We started with the bacterial DUF3126 domain-containing protein as our target, possibly one domain of a longer chain, and its sequence was: MAFEKAEIVKIQDYLQKKFGNPGITLRDRKVEDSMEVLINGEFIAVIYKDVDEGETSYDLNMSILDIDVDGE
The binder was a nanobody of 120 residues, numbered straight along the chain, and it began as: QVQLQESGGGLVQPGGSLRLSCAASGSGFSILDSGWYRQTPGNQRELVATILGNGRKKYADSLKGRFTISRENAENTVYLQMNSLKPEDTAIYYCKYEIWRSGRGLVDYWGQGTQVTVSS

This is the structural model for those sequences.
Amino acid sequence: MAFEKAEIVKIQDYLQKKFGNPGITLRDRKVEDSMEVLINGEFIAVIYKDVDEGETSYDLNMSILDIDVDGE
Amino acid sequence: QVQLQESGGGLVQPGGSLRLSCAASGSGFSILDSGWYRQTPGNQRELVATILGNGRKKYADSLKGRFTISRENAENTVYLQMNSLKPEDTAIYYCKYEIWRSGRGLVDYWGQGTQVTVSS
């Protein structure tokens, strides 16, 4: 289920407000049920679109690797 | 680094079953989407089944419930159970992982392919 252009704008606005960060943007990826989430151009997460009986929801999936937490 | 190991292919009679597996090993990554594709000579790879990062499973419509995808998270292994096999299922089967790598973002990894031949 692909993302509509107006839908992308709404999700970006929601995330920017929710996290207080105007640098949050969405970028297309090969799997059309999903998009990349970026902060100031840095990839941080994938957002998936799920449609169930006419109800739409979005899953924000962020992996935090041990090596990144350690700062090295 | 990330390494993929496919297994489980081979020759089987019509109506038979096979279970394909694909293990991802290495460090410094996490797996988002994983799945199986197949390819016959002269054709593009086609989706068989995938498990998305949110756990949702997708199957090619033509398989009609004969194939089941599953994943063992503890071993980073994705499986494809193929039942009621038909000669038209003969193809090279490829596992695909979309993997998050530190400092590199999302990267697609493909297995080398395993031959499945359904023939009497």
């Amino acid at each position: 289920m692909a993302f509509e252009k107006a839908e992308i704008v709404k999700i970006q606005d929601y995330l920017q407000k929710k996290f207080g960060n105007p640098g949050i943007t969405l970028r297309d990826r090969k799997v059309e049920d999903s998009m990349e989430v970026l902060i100031n151009g840095e990839f941080i997460a994938v957002i998936y679109k799920d449609v169930d009986e006419g109800e739409t929801s979005y899953d924000l999936n962020m992996s935090i690797l041990d090596i990144d937490v350690d700062g090295e | 680094q990330v390494q993929l190991q496919e297994s489980g292919g081979g020759l089987v009679q019509p109506g038979g079953s096979l279970r394909l597996s694909c293990a991802a090993s290495g460090s410094g990554f996490s797996i988002l989407d994983s799945g199986w594709y197949r390819q016959t000579p002269g054709n593009q790879r086609e989706l068989v089944a995938t498990i998305l990062g949110n756990g949702r499973k997708k199957y090619a419509d033509s398989l009609k419930g004969r194939f089941t995808i599953s994943r063992e998270n503890a071993e980073n292994t994705v499986y494809l159970q193929m039942n009621s096999l038909k000669p038209e299922d003969t193809a090279i089967y490829y596992c695909k992982y979309e993997i998050w790598r530190s400092g590199r973002g999302l990267v697609d990894y493909w297995g080398q392919g395993t031959q499945v031949t359904v023939s009497s």

The site we were aiming at was mixed. Strands supplied a greasy patch, F43, I44, A45 and V46, and beside it sat Y48, D50, D59 and N61. One loop carried R29 next to the acidic pair E32 and D33. Another ran from M62 to L65 and led into a helix with I67 and D68. So the surface offered oil in the middle and charge around the rim.

In the starting model, CDR3 laid W100 and L106 over the greasy patch, while CDR1 and CDR2 dealt mostly with the polar and charged residues. Please keep in mind that every structure and every effect on binding here came from a prediction model; these were reasonable guesses, and nothing was measured at the bench.

The first variant was S30D, in CDR1. The template's S30 hydrogen-bonded to the target's S63. The interaction made by the S30D variant was predicted to keep the strength of the template, which therefore stayed in place. D30 held the same hydrogen bond and also lay against S63. Both side chains are small and polar, which probably explains how little changed.

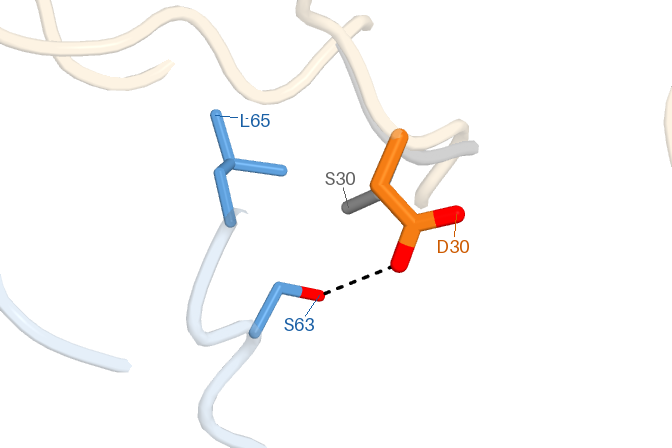
Close-up of S30D, with the old side chain in gray, the new one in orange and the target's S63 and L65 in blue. Dashes in these pictures mark polar contacts in a single prediction; the text goes by what most predictions agree on, which may be fewer bonds.

Next door in CDR1 came I31P. The template's I31 had no steady contact with the target. For I31P, predicted binding was steady, and the template was kept. P31 made no steady contact either, so at this position the interface had little to lose.

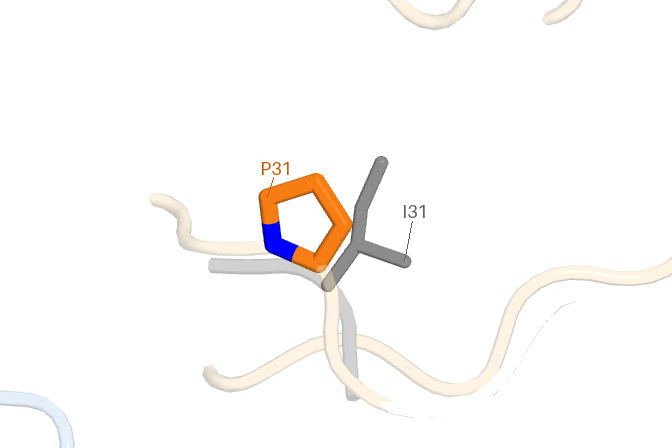
Close-up of I31P, where no target residue lies close enough to be drawn.

The third variant was D33N, still in CDR1. In the template, D33 formed a salt bridge with the target's R29 and a hydrogen bond to its Y48. The D33N variant was expected to bind the target less tightly than the template, so we did not carry it forward. N33 could not be placed with confidence. Asparagine is close to aspartate in size but has no charge, so the lost attraction to R29 is the likely reason.

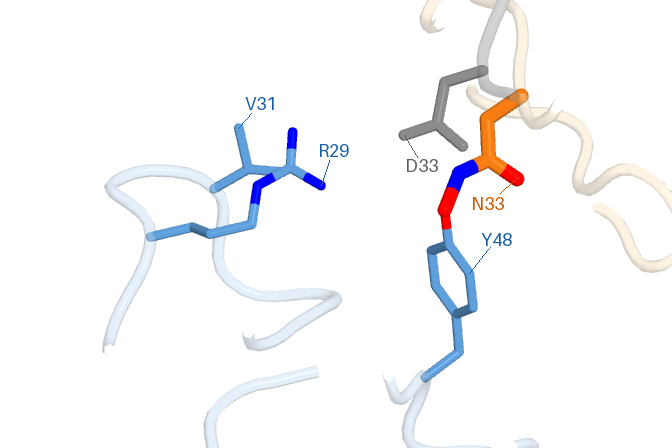
Close-up of D33N, with the target's R29, V31 and Y48.

Then we moved to CDR2 with K57R. K57 had no steady contact with the target. Toward the target, the variant was predicted to be neither stronger nor weaker than the template it was built from, and the template stayed. R57 found no steady partner. Its neighbor R56 picked up a hydrogen bond to the backbone of the target's K49, with no visible gain in the prediction. The swap kept the positive charge, so a quiet result seemed reasonable.

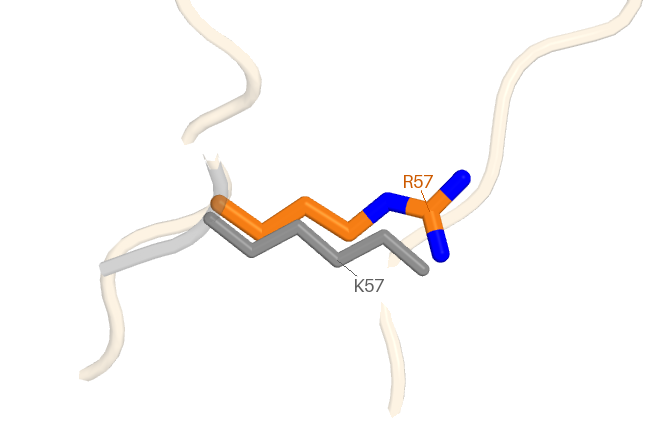
Close-up of K57R, where no target residue lies close enough to be drawn.

The fifth variant joined two loops: L32V + G53L. L32, in CDR1, packed against the target's V46. G53, in CDR2, used its backbone to hydrogen-bond with Y48 and N61. With the template as the baseline, the pair was predicted to lower affinity for the target, and neither mutation was kept. Neither V32 nor L53 settled into a confident position. The added bulk at 53 may have disturbed a tight spot, but the two mutations were never separated.

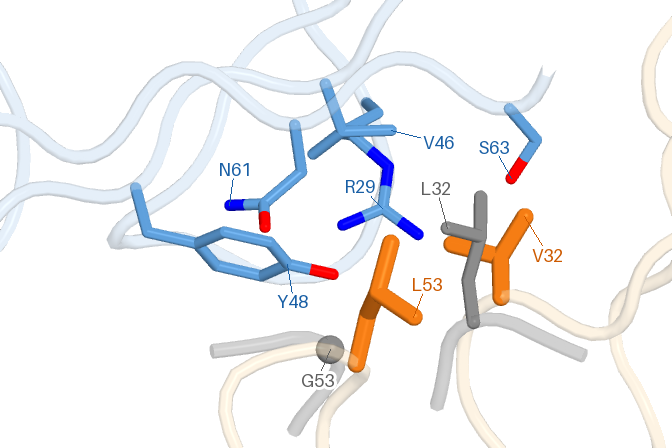
Close-up of L32V and G53L, with the target's R29, V46, Y48, N61 and S63.

Position 32 came back alone as L32N. The old leucine still packed on V46. Regarding the target, the L32N variant was predicted to be a better binder than the template, and it became the new template. N32 hydrogen-bonded to Y48. Elsewhere, W100 now also packed on V46, and R56 reached the backbone of K49. The likely reason is polarity: asparagine can hydrogen-bond to Y48 through its side chain, and leucine cannot.

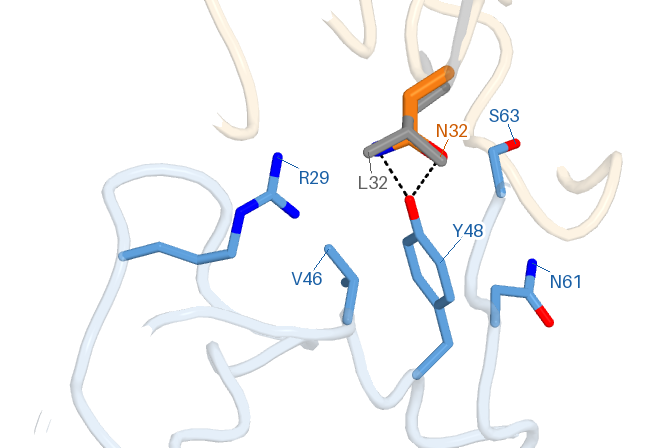
Close-up of L32N, with the target's R29, V46, Y48, N61 and S63.

With N32 in place, we looked at a CDR2 pair, L52Y + R56K. L52 packed on Y48. R56 had a salt bridge with the target's D33 and a hydrogen bond to the backbone of K49. The interaction made by this variant was predicted to gain strength over the template, so both mutations were carried forward. Y52 now packed on V31, D33 and Y48 and hydrogen-bonded to D33, while K56 paired with D50. Tyrosine offers both a ring and a polar group, which may suit this mixed corner, but the model gave us only the joint effect.

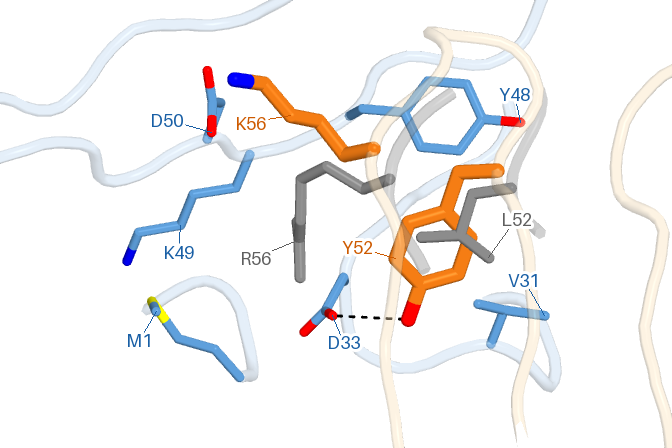
Close-up of L52Y and R56K, with the target's M1, V31, D33, Y48, K49 and D50.

The next variant, I99F, was in CDR3. I99 sat beside important neighbors but had no steady target contact itself. For I99F, predicted binding was steady, and the template did not change. F99 stayed clear of the target as well, so its larger ring had nothing there to work on.

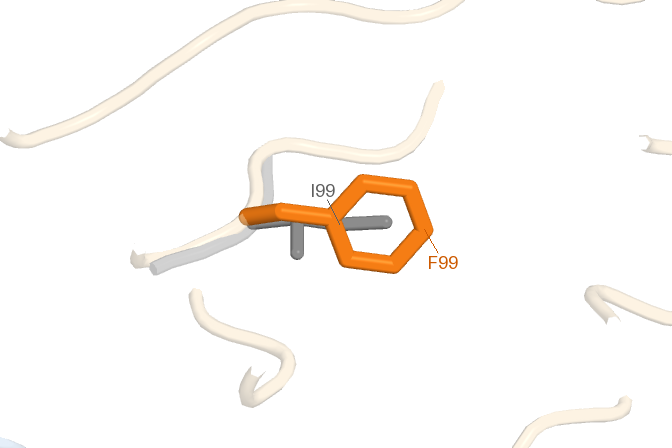
Close-up of I99F, where no target residue lies close enough to be drawn.

Back in CDR2, we had N54A. N54 packed on the target's Y48 and D59 and hydrogen-bonded to D59. The N54A variant was expected to bind the target less tightly than the template, which we kept. A54 still lay against both residues, but the hydrogen bond to D59 was gone. The backbone bond from G53 to N61 disappeared too, while N32 gained one to N61. Alanine's side chain cannot hydrogen-bond, and that is the simplest explanation.

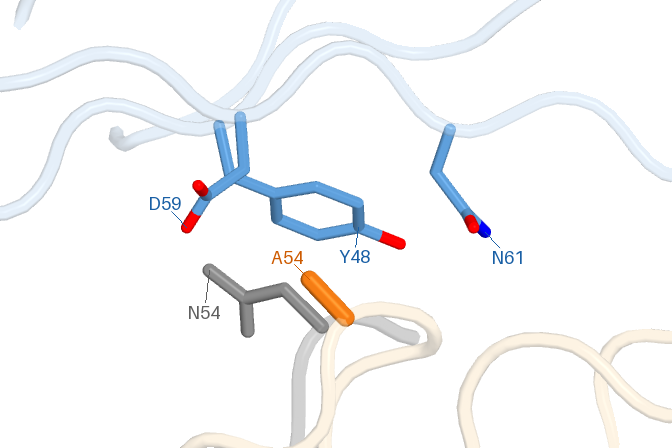
Close-up of N54A, with the target's Y48, D59 and N61.

The tenth variant carried four mutations: G53A + K57I in CDR2 and R104L + G105E in CDR3. G53 made its backbone bonds to Y48 and N61. K57 and R104 had no steady contact, and G105 only brushed F43. Toward the target, this variant was predicted to be the stronger binder, and all four mutations entered the template. L104 now packed on I44 and M62, and A53 on Y48. G103 gained a backbone hydrogen bond to D68, and N32 one to N61. On the other side, K58 lost its salt bridge with D33, and W100 its contact with I44. A greasy L104 suits a greasy patch, but no single mutation can claim the gain.

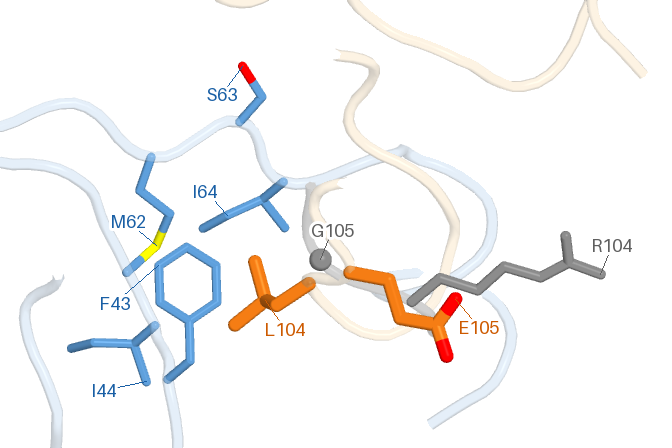
Close-up of R104L and G105E, the old binder laid onto the new pose, with the target's F43, I44, M62, S63 and I64.

On that template we tried S30A + Y52L. S30 still hydrogen-bonded to S63. Y52 packed on V31, D33 and Y48, and hydrogen-bonded to D33 and to the backbone of E32. With the template as the baseline, the pair was predicted to keep affinity for the target where it was, so the template stood. A30 made only slight contact with S63 and L65, and L52 kept V31 and Y48 but no hydrogen bonds. K58 regained its salt bridge with D33, which may have made up for part of the loss.

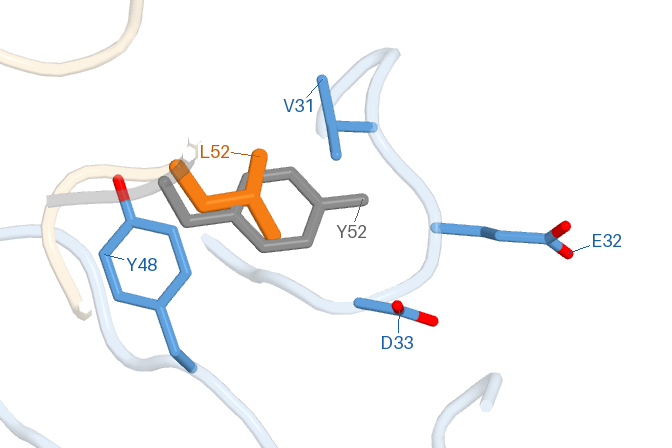
Close-up of Y52L, with the target's V31, E32, D33 and Y48.

V107E followed, late in CDR3. V107 had no steady contact with the target. Regarding the target, the V107E variant was predicted to be a worse binder than the template, and it was dropped. E107 touched nothing steadily either, so the contacts do not explain the drop. A charge replacing a greasy side chain may have upset the loop itself, but that is only a guess.

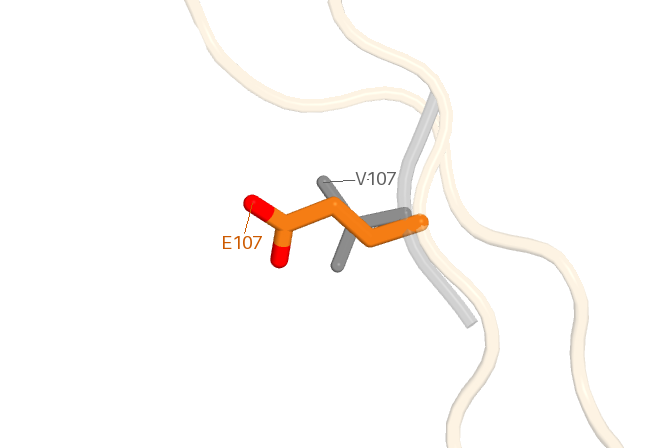
Close-up of V107E, where no target residue lies close enough to be drawn.

The next variant was Y52I + S102I. Y52 had the contacts I just described, and S102, in CDR3, hydrogen-bonded to D68 on the target's helix. The interaction made by this variant was predicted to lose a great deal of strength against the template, which we kept. I52 held on to Y48 alone. I102 packed on I67 but gave up the bond to D68. N54 lost its packing on Y48 and D59, although K58 paired with D33. Isoleucine cannot replace either side chain's hydrogen bonds, but which swap cost more remained open.

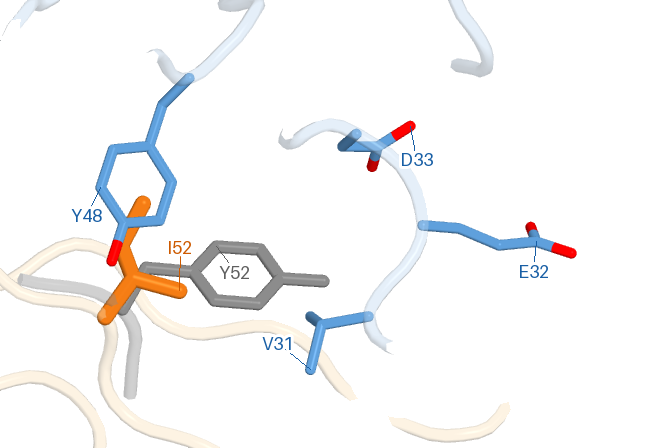
Close-up of Y52I, with the target's V31, E32, D33 and Y48.

Then came a single CDR3 mutation, L106K. L106 packed on the target's F43. For L106K, predicted binding was far lower, and the template stayed. K106 had no position the model was sure of. A charged side chain is a poor match for F43's greasy ring, and that probably accounts for much of the fall.

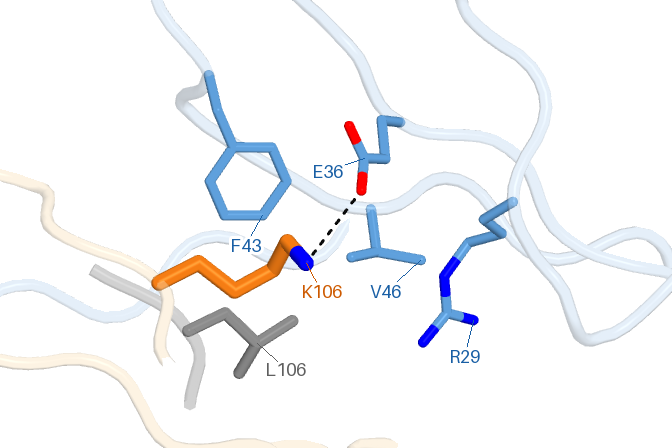
Close-up of L106K, with the target's R29, E36, F43 and V46.

G28S took us to the edge of CDR1. G28 made only a glancing contact with L65. The G28S variant was expected to bind the target as well as the template, so nothing was carried forward. S28 grazed L65 in the same way. A small residue had replaced a small residue at the margin of the interface.

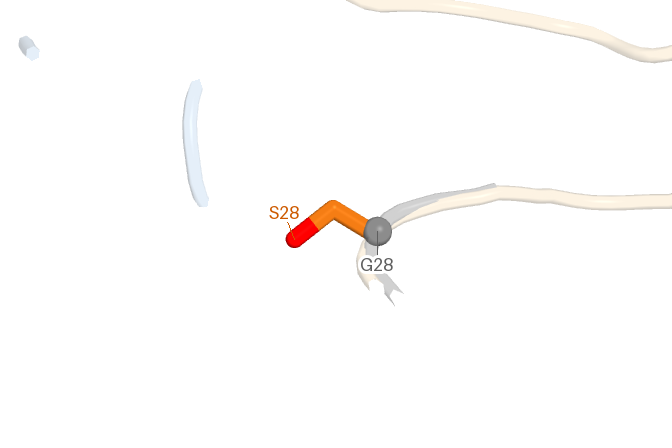
Close-up of G28S, where no target residue lies close enough to be drawn.

Another four-part variant came next: G28M + A53M + K58V + S102D. In the template, G28 grazed L65, A53 packed on Y48, K58 had a salt bridge with E32, and S102 hydrogen-bonded to D68. Toward the target, this variant was predicted to be by far the weaker binder, and all four mutations were left behind. M28 reached I67, and M53 packed on Y48 and N61. But V58 had no charge to offer the acidic loop, and D102 sat near D68, negative beside negative. N54 also lost its packing. The charge changes look unfavorable, though the four were not tested apart.

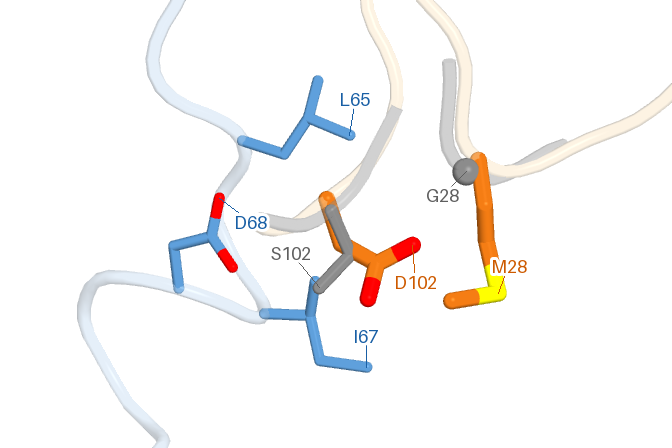
Close-up of G28M and S102D, with the target's L65, I67 and D68.

Y52L returned with a new partner, as Y52L + G103P. Y52 had its usual packing and hydrogen bonds, and G103 made a backbone hydrogen bond to D68. With the template as the baseline, the pair was predicted to lower affinity for the target, and the template held. L52 kept only Y48, and P103 merely skimmed D68, while K58 packed on D33 and formed a salt bridge with it. Y52L had been tolerated alongside S30A, so suspicion falls on the stiff proline, without proof.

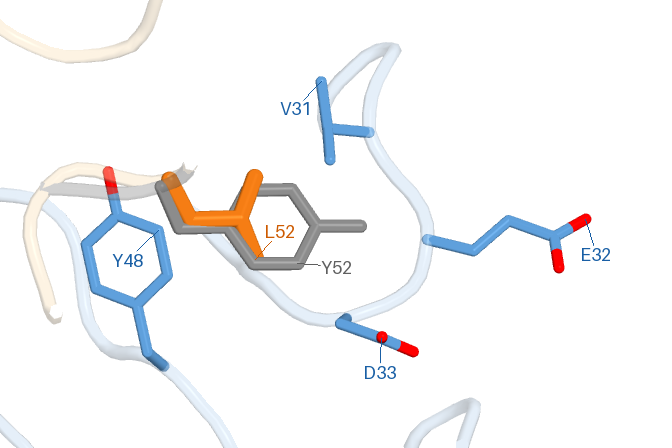
Close-up of Y52L, with the target's V31, E32, D33 and Y48.

The eighteenth variant was K56R + W100T. K56 packed on D50 and paired with its charge. W100 covered F43, A45, M62 and S63. Regarding the target, the variant was predicted to be a far worse binder than the template, so neither mutation was adopted. R56 did well on paper, with salt bridges to D33 and D50 and a hydrogen bond to the backbone of K49. T100, however, reached only S63, and N32 lost its bonds to Y48 and N61. Threonine is much too small to cover what tryptophan covered, which is the likelier cause, though the two were changed together.

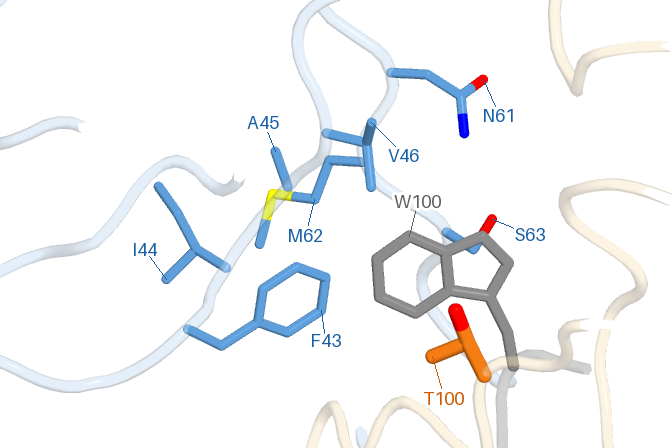
Close-up of W100T, with the target's F43, I44, A45, V46, N61, M62 and S63.

Last came L106P, at a position we had already visited. L106 packed on F43. The interaction made by the L106P variant was predicted to lose a great deal of strength against the template, which stayed as it was. P106 still touched F43, but the whole pose shifted. S30 and N32 lost their hydrogen bonds, and E98 and E105 came near the target's E36, like charge to like, even as E105 paired with R27. Proline's rigidity may have pushed the loop out of place.

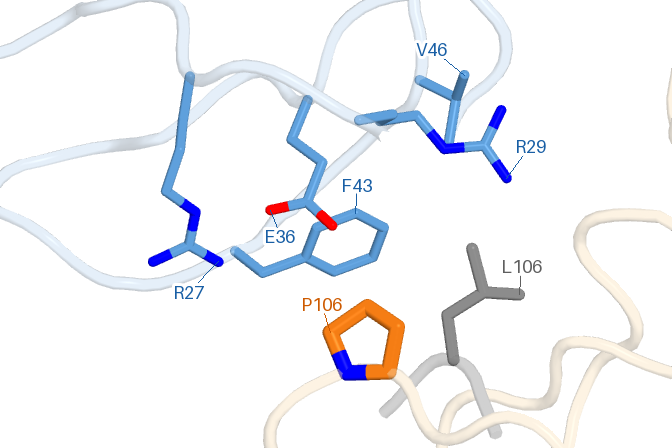
Close-up of L106P, with the target's R27, R29, E36, F43 and V46.

So the best design overall was the template from the tenth variant, carrying L32N, L52Y, R56K, G53A, K57I, R104L and G105E. It was predicted to bind far better than the starting nanobody, with moderate confidence in the modelled interface. Its sequence was: QVQLQESGGGLVQPGGSLRLSCAASGSGFSINDSGWYRQTPGNQRELVATIYANGKIKYADSLKGRFTISRENAENTVYLQMNSLKPEDTAIYYCKYEIWRSGLELVDYWGQGTQVTVSS

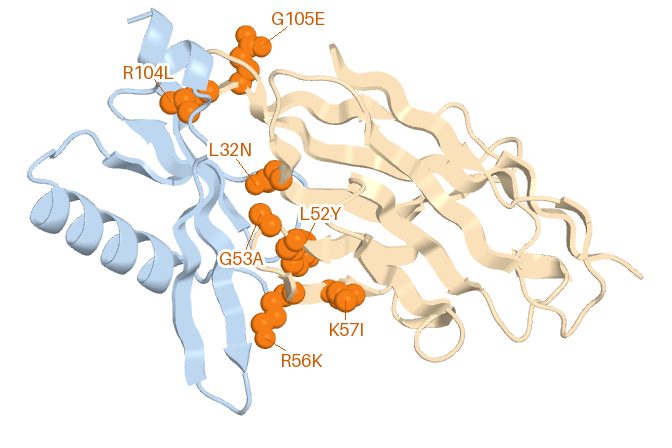
The whole final complex, with the target in pale blue, the binder in pale orange and the side chains that differ from the start as orange spheres.

What did this target want, then, as far as the predictions go? In the middle, they favored a greasy CDR3. L106 on F43 had the clearest support, since lysine and proline each failed there alone. W100 covered the widest stretch of the patch, and its loss coincided with a large predicted drop, though K56R was present too. L104 looked like a useful addition, but it arrived in a group.

Around the rim, they favored matched charge and hydrogen bonds. D33 facing R29 should stay acidic, N54 should keep its bond to D59, and position 32 did better with asparagine than with leucine. Lysines at 56 and 58 suited the acidic residues D50 and E32, though neither was tested alone. S102 and G103 are best left to hold D68, since isoleucine, aspartate and proline there all came with losses, always in company. Position 53 appeared to want something small, with the same caution.

Tyrosine at 52 made good contacts, but leucine was tolerated once, so it is a preference and not a rule. Positions 28, 30, 31, 57 and 99 accepted modest changes quietly. V107 is the warning: it touched nothing on the target, and a charge there was still predicted to hurt. The things to avoid, then, are charge over the greasy patch, negative charge beside D68, and proline in the working part of CDR3.